The target is the fructose-family PTS system IIA component from Bacillales.

Target sequence: MNYIIAAHGRYAQEVKNSCQMITGQTTNIAAVTFTEDMGVTDVLESYNAVYSPENETVIIVDIVGGTPCNAAQMFRAKYPEIKIVSGLSLGLIIPLSLGESLEGAIIGAQENIQFVELKANNSTVSDDGEEED

Starting minibinder: GRTQREVAQEVFEEIKEEEGISDEDAAEFLDMYLEFAPDETDEEETKEAGRTFFLAAVNDLRNPV

Backbone model:
């Protein structure tokens, strides 16, 4: 499975860099950059430059409806089997870099978006109740 | 039959009318499609690919972010 990650500014490249720092495994991940001086054609050319037919390809973009997403849909006209996923994040790309399934990684990324709660520090009552036989 | 250009042009003309796109923009999208698209001789595949490409290009024109 080959992943192309594409986003506004340096986001995709920095997600790849962070993934490399954590997992050491990003050889199947190519980053594509979209900046203010680019148009949809530039992003299309970038997808074409990194595309490899040897493996199934997934394009992961930052947001739905942005230029990286529209270019991905245009690129899929040439390669209709390409899957396109939005919501690029470190939490999504880490499991993918480690060889987990796309569907599982998507579910995990969705579940990882949550309120982080302070764990209660109230265990003292339970611990004392069980020590006396 | 018809050339890939003729088939794609027909598809883009239909989408141009449906979406209210200018003649200039539609011509630009057609040129972009023909420069980028694979060599296709199957009319049905050209129609499908052209429609996908053109609708994505329209969306980008309207939401250029």
């Amino acid at each position: 499975m080959n992943y192309i990650i594409a986003a506004h500014g340096r986001y995709a490249q920095e997600v790849k860099n962070s993934c490399q720092m954590i997992t050491g495994q990003t050889t199947n991940i190519a980053a594509v950059t979209f900046t203010e001086d680019m148009g949809v054609t530039d992003v299309l050319e970038s997808y074409n430059a990194v595309y490899s037919p040897e493996n199934e390809t997934v394009i992961i973009v930052d947001i739905v409806g942005g230029t990286p997403c529209n270019a991905a849909q245009m690129f899929r006209a040439k390669y209709p089997e390409i899957k396109i996923v939005s919501g690029l994040s470190l939490g999504l790309i880490i499991p993918l870099s480690l060889g987990e399934s796309l569907e599982g990684a998507i579910i995990g990324a969705q579940e990882n978006i949550q309120f982080v709660e302070l764990k209660a520090n109230n265990s003292t009552v339970s611990d004392d109740g069980e020590e006396e036989d | 039959g018809r050339t890939q250009r003729e088939v794609a042009q027909e598809v883009f003309e239909e989408i141009k009318e449906e979406e209210g796109i200018s003649d200039e923009d539609a011509a630009e999208f057609l040129d972009m499609y023909l420069e980028f698209a694979p060599d296709e001789t199957d009319e049905e595949e050209t129609k499908e690919a052209g429609r996908t490409f053109f609708l994505a290009a329209v969306n980008d024109l309207r939401n250029p972010v």

All structures and outcomes here are computed predictions, and no binding was measured.

The first variant combined the binder edits F36->D, F53->G, N63->L and V65->Q, and the modelled interaction got weaker. F36 had rested against target L44, N48, F75 and K78, and F53 against target L44, M74 and A77. Their replacements only grazed the surface, and the binder shifted. L63 found no lasting contact, while Q65 still made backbone hydrogen bonds to target H8 and T67. Removing both rings from a largely hydrophobic patch was the likeliest cost. The starting design remained the incumbent.

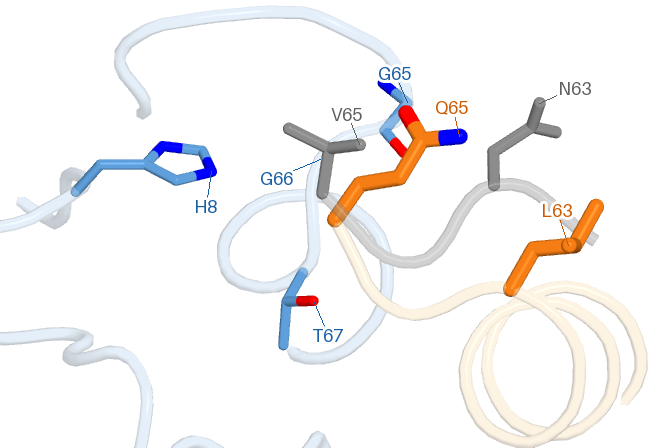
V65->Q and N63->L near target H8, G65 and T67, with old side chains gray, new ones orange and target residues blue. These views use one predicted model apiece and draw its polar contacts as dashes; the text counts only contacts that most of the models share.

P38->A with A49->L strengthened the modelled interaction and became the incumbent. A38 stayed against target K78 and added a backbone hydrogen bond with target A77, possibly because alanine has the amide hydrogen that proline lacks. On helix 3, L49 kept the contact with target A77 and also reached P80. Either edit could have been responsible.

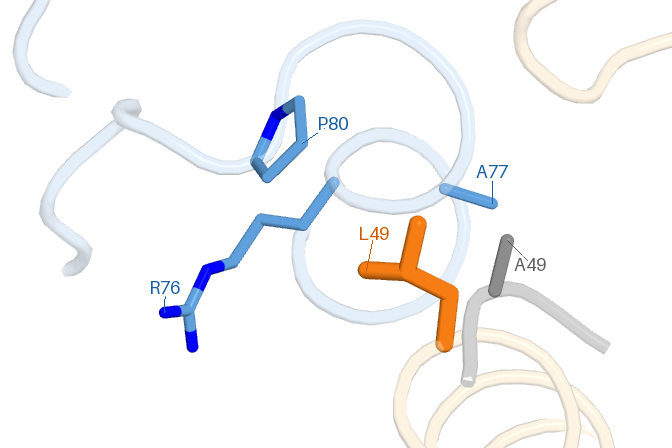
A49->L beside target R76, A77 and P80.

Next came A57->M and N63->L, which weakened the predicted interaction and were dropped. Methionine lay against target M74 just as alanine had, gaining no new partner for its bulk, and position 63 only brushed target G65 before and after. These contacts did not explain the decline.

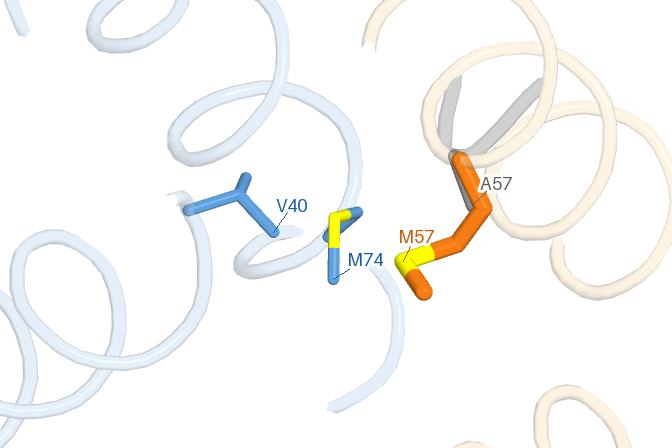
A57->M with target V40 and M74.

With A38->G and E40->I, the modelled interaction was weaker than the incumbent's. G38 preserved the backbone hydrogen bond with target A77 but lost the contact with K78, and I40 came only into glancing contact with target A77. The missing methyl group, or a floppier loop, may have been the cost.

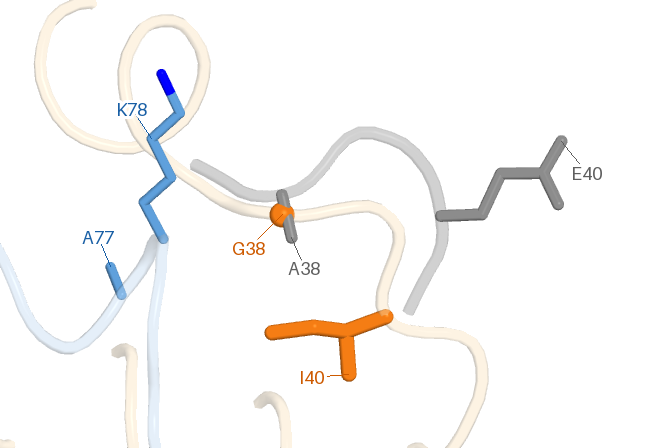
A38->G and E40->I next to target A77 and K78.

Pairing M32->S with V65->L gave a weaker computed interaction. L65 kept its backbone bonds and added contacts with target I63 and G66. However, S32 no longer reached target V40 and M74, which methionine had lightly touched, and binder A38 lost its bond with target A77. Extra hydrophobic contact at the tail was not enough to displace the incumbent.

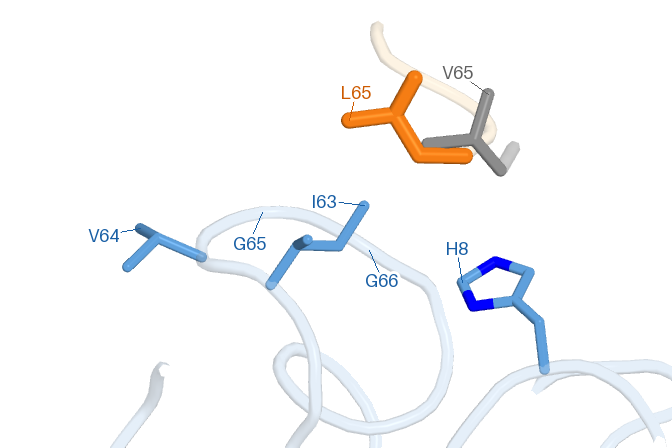
V65->L among target H8, I63, V64, G65 and G66.

The edits A37->R and L49->E made the modelled interaction much weaker. E49 still met target A77 but lost P80, R37 only skimmed target K78, and binder Y33 and A38 lost their contact and hydrogen bond, respectively, with target A77. A carboxylate is costly to bury against an alanine, so charge probably suited this spot poorly, although the arginine may have contributed.

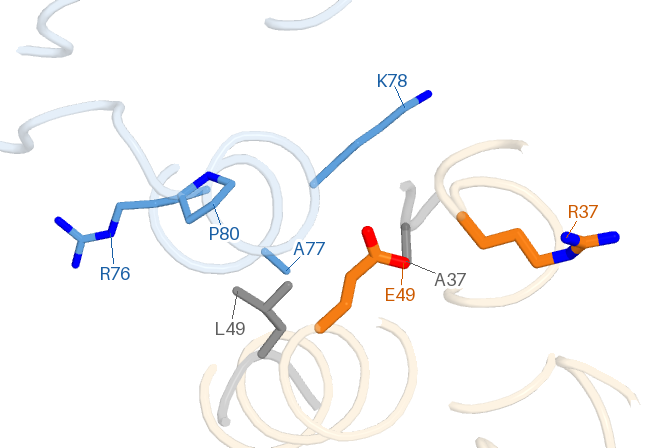
L49->E and A37->R around target R76, A77, K78 and P80.

A variant carrying A37->L, A57->I, N59->Q and P64->L had a far weaker predicted interaction. It could not be placed reliably on the target, so its contacts were unknown. In the incumbent, N59 hydrogen-bonded to target N70 and the G65 backbone, and A57 sat against target M74. A longer amide or a branched side chain might have disturbed that fit.

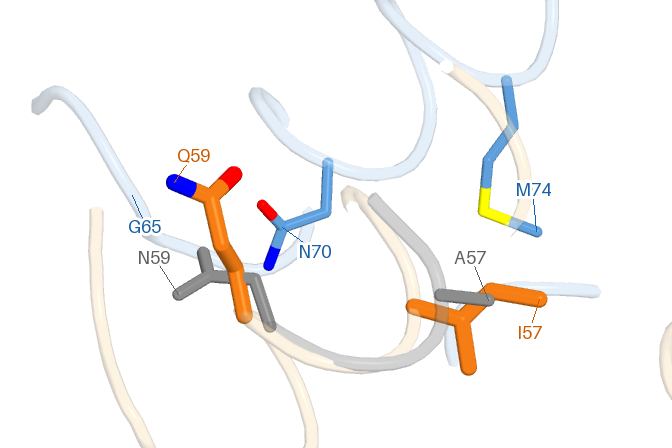
N59->Q and A57->I, overlaid on the incumbent's pose, with target G65, N70 and M74.

When A56->P and D60->N were made together, the modelled interaction got stronger, and both were carried forward. The proline ring touched target Q73 as well as N70 and M74. N60 did what aspartate had done, lying against target V40 and hydrogen-bonding to T67 and N70. Proline usually strains a helix, but its added contact may have compensated, or a neutral amide may have been easier to bury than a charge. Elsewhere, binder F36 picked up target T41 and E45, while binder L49 lost target P80.

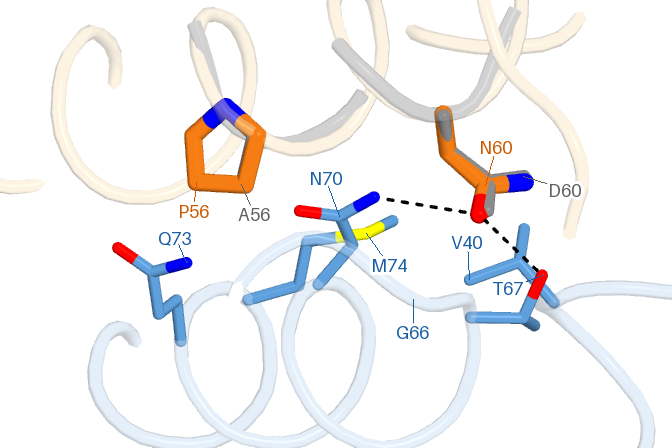
D60->N and A56->P facing target V40, T67, N70, Q73 and M74.

The combination of A38->P, E40->V, P56->A and N60->Q left the computed interaction much weaker. P38 gave up the backbone bond with target A77, and A56 lost target N70. Q60 kept the same partners as asparagine, and V40 had no stable contact. The lost contacts pointed toward the two reversions, though glutamine's extra length could also have mattered.

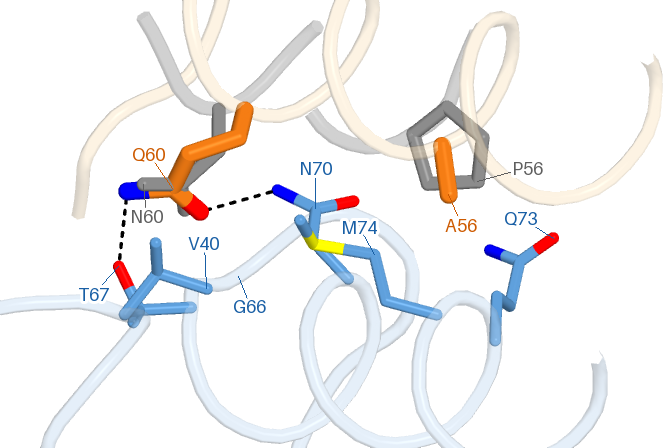
N60->Q and P56->A with target V40, T67, N70, Q73 and M74.

After Q9->L and M32->R, the modelled interaction weakened sharply, and no dependable binding position emerged. Q9 had made no lasting target contact, whereas M32 had lightly touched target V40, T41 and M74. A long, charged side chain plausibly fitted badly beside those uncharged residues.

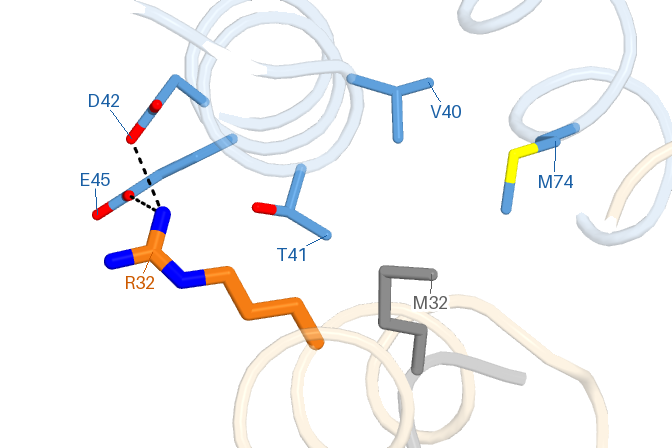
M32->R near target V40, T41, D42, E45 and M74.

F29->I plus L49->A produced a stronger predicted interaction and a new incumbent. Position 29 had no steady partner on the target in either form, and alanine at 49 was enough to keep touching target A77. Binder M32 now settled against target T41 and M74, perhaps because the edit at 29 let helix 2 sit differently. Binder A38 lost its backbone bond with target A77, so that bond was apparently dispensable.

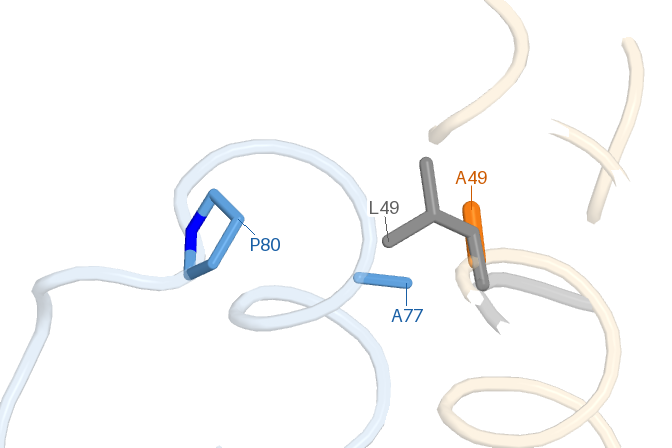
L49->A beside target A77 and P80.

Introducing F36->H and F53->I weakened the modelled interaction greatly, leaving the binder's placement uncertain. F36 had covered target T41, L44 and E45, and F53 had covered target M74 and A77. Histidine is smaller and more polar, and isoleucine lacks a broad, flat face, so either could have spoiled the hydrophobic fit.

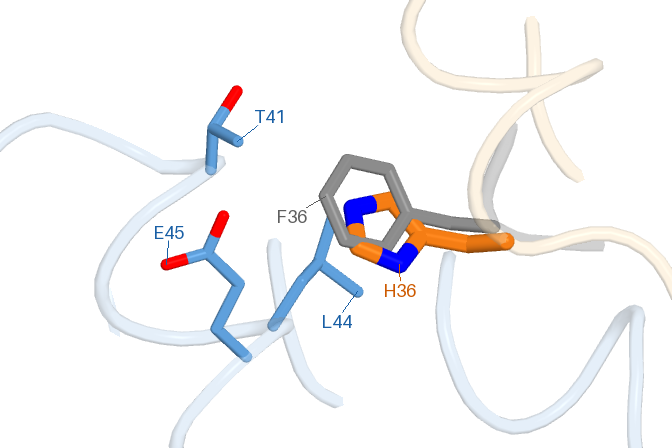
F36->H with target T41, L44 and E45.

F12->V, S22->T, E40->I and L61->A together made the modelled interaction stronger and were all kept. Of these, only I40 reached the target, grazing its A77 and K78. The larger changes were indirect. Binder M32 traded target M74 for V40, and binder F36 traded target T41 for F75 and a backbone hydrogen bond to K78. Binder E35 also no longer sat near the like charge of target E45. A better-seated helix 2 was a reasonable explanation, but no single edit could be credited.

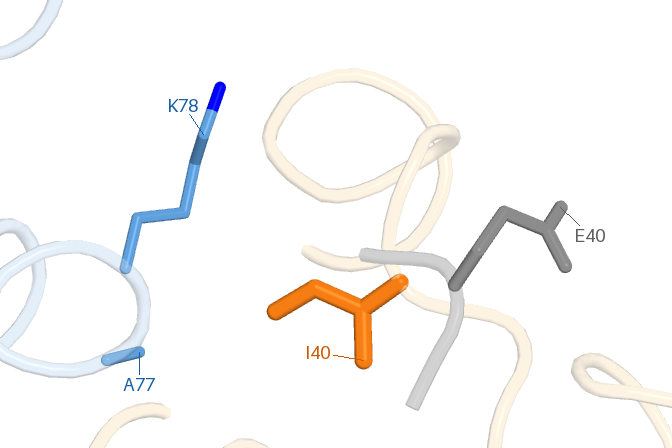
E40->I next to target A77 and K78.

With A49->L and F53->I, the predicted interaction became far weaker, and the variant had no trustworthy placement. The incumbent's F53 spanned target L44, M74 and A77, with binder A49 also touching that alanine. Since earlier incumbents had tolerated leucine at 49, loss of the aromatic ring was the more likely cause.

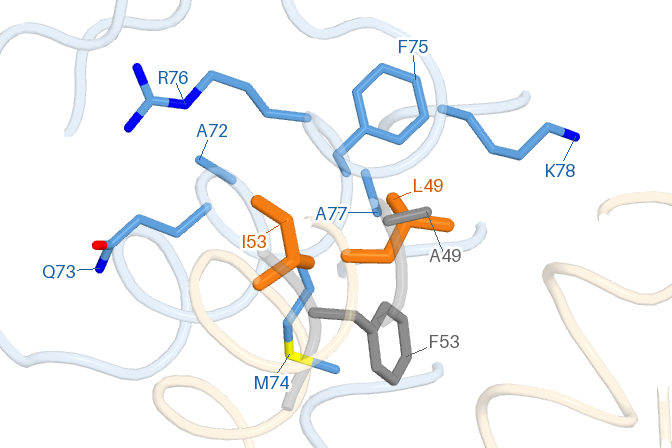
F53->I and A49->L, superimposed on the incumbent's pose, along target A72 through K78.

The pair M32->E and N59->R gave a much weaker computed interaction, with no clear bound arrangement. M32 had been lying against target V40 and T41, while N59 only brushed target N70. As with the earlier arginine at 32, this suggested that charge was unwelcome there, although neither edit at that position was tested alone.

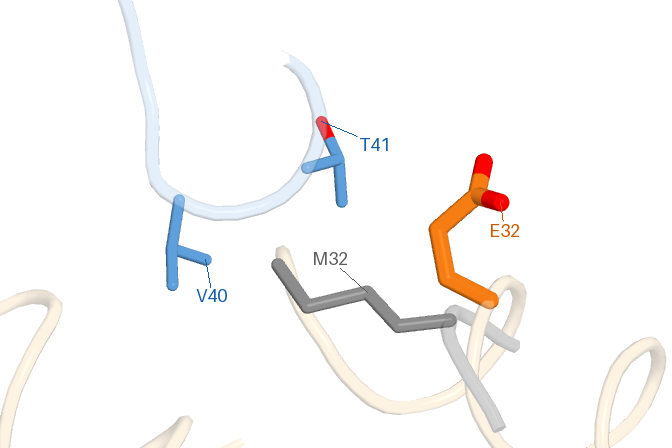
M32->E, laid onto the incumbent's pose, by target V40 and T41.

For F36->M, D39->Y, P56->T and V65->L, the modelled interaction came out far weaker. M36 held on to target L44 and K78 but lost F75 and the backbone bond to K78. Y39 lay against target K78 and bonded to the A77 backbone, at the price of aspartate's salt bridge with that lysine. T56 lost target Q73, while L65 kept the tail's backbone bonds. Binder M32 also came away from target V40 and T41, so several losses probably added up.

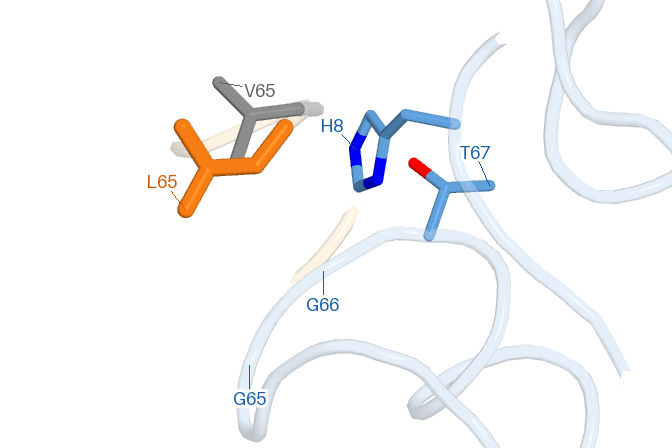
V65->L near target H8, G65, G66 and T67.

The best design overall carried F12->V, S22->T, F29->I, P38->A, E40->I, A56->P, D60->N and L61->A. Its interface was confidently predicted, and its modelled interaction was far stronger than that of the starting design.

Final sequence: GRTQREVAQEVVEEIKEEEGITDEDAAEILDMYLEFAADITDEEETKEAGRTFFLPAVNNARNPV

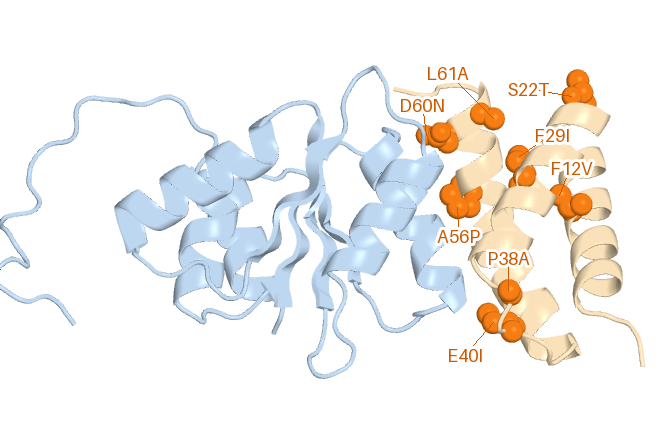
The whole final complex, with the target pale blue, the binder pale orange and side chains that differ from the start as orange spheres.

For this target, the predictions favored an aromatic center, with binder F36 against target L44, F75 and K78, and binder F53 against target L44, M74 and A77. Every variant that replaced either ring fared worse, though always alongside other edits. Around the rings they favored uncharged side chains: methionine at 32 against target V40 and T41, alanine at 49 and threonine at 52 against target A77, and compact P56 and A57 over target M74.

At the edges, the favored design used polar contacts. Binder N60 hydrogen-bonded to target T67 and N70, binder D39 paired with target K78, and the backbone of binder V65 held target H8 and T67, with no sign that a larger side chain there helped. The changes to avoid, as far as these combined edits could show, were replacing either phenylalanine, putting charge at 32 or 49, adding bulk at 57, and using glycine or proline at 38.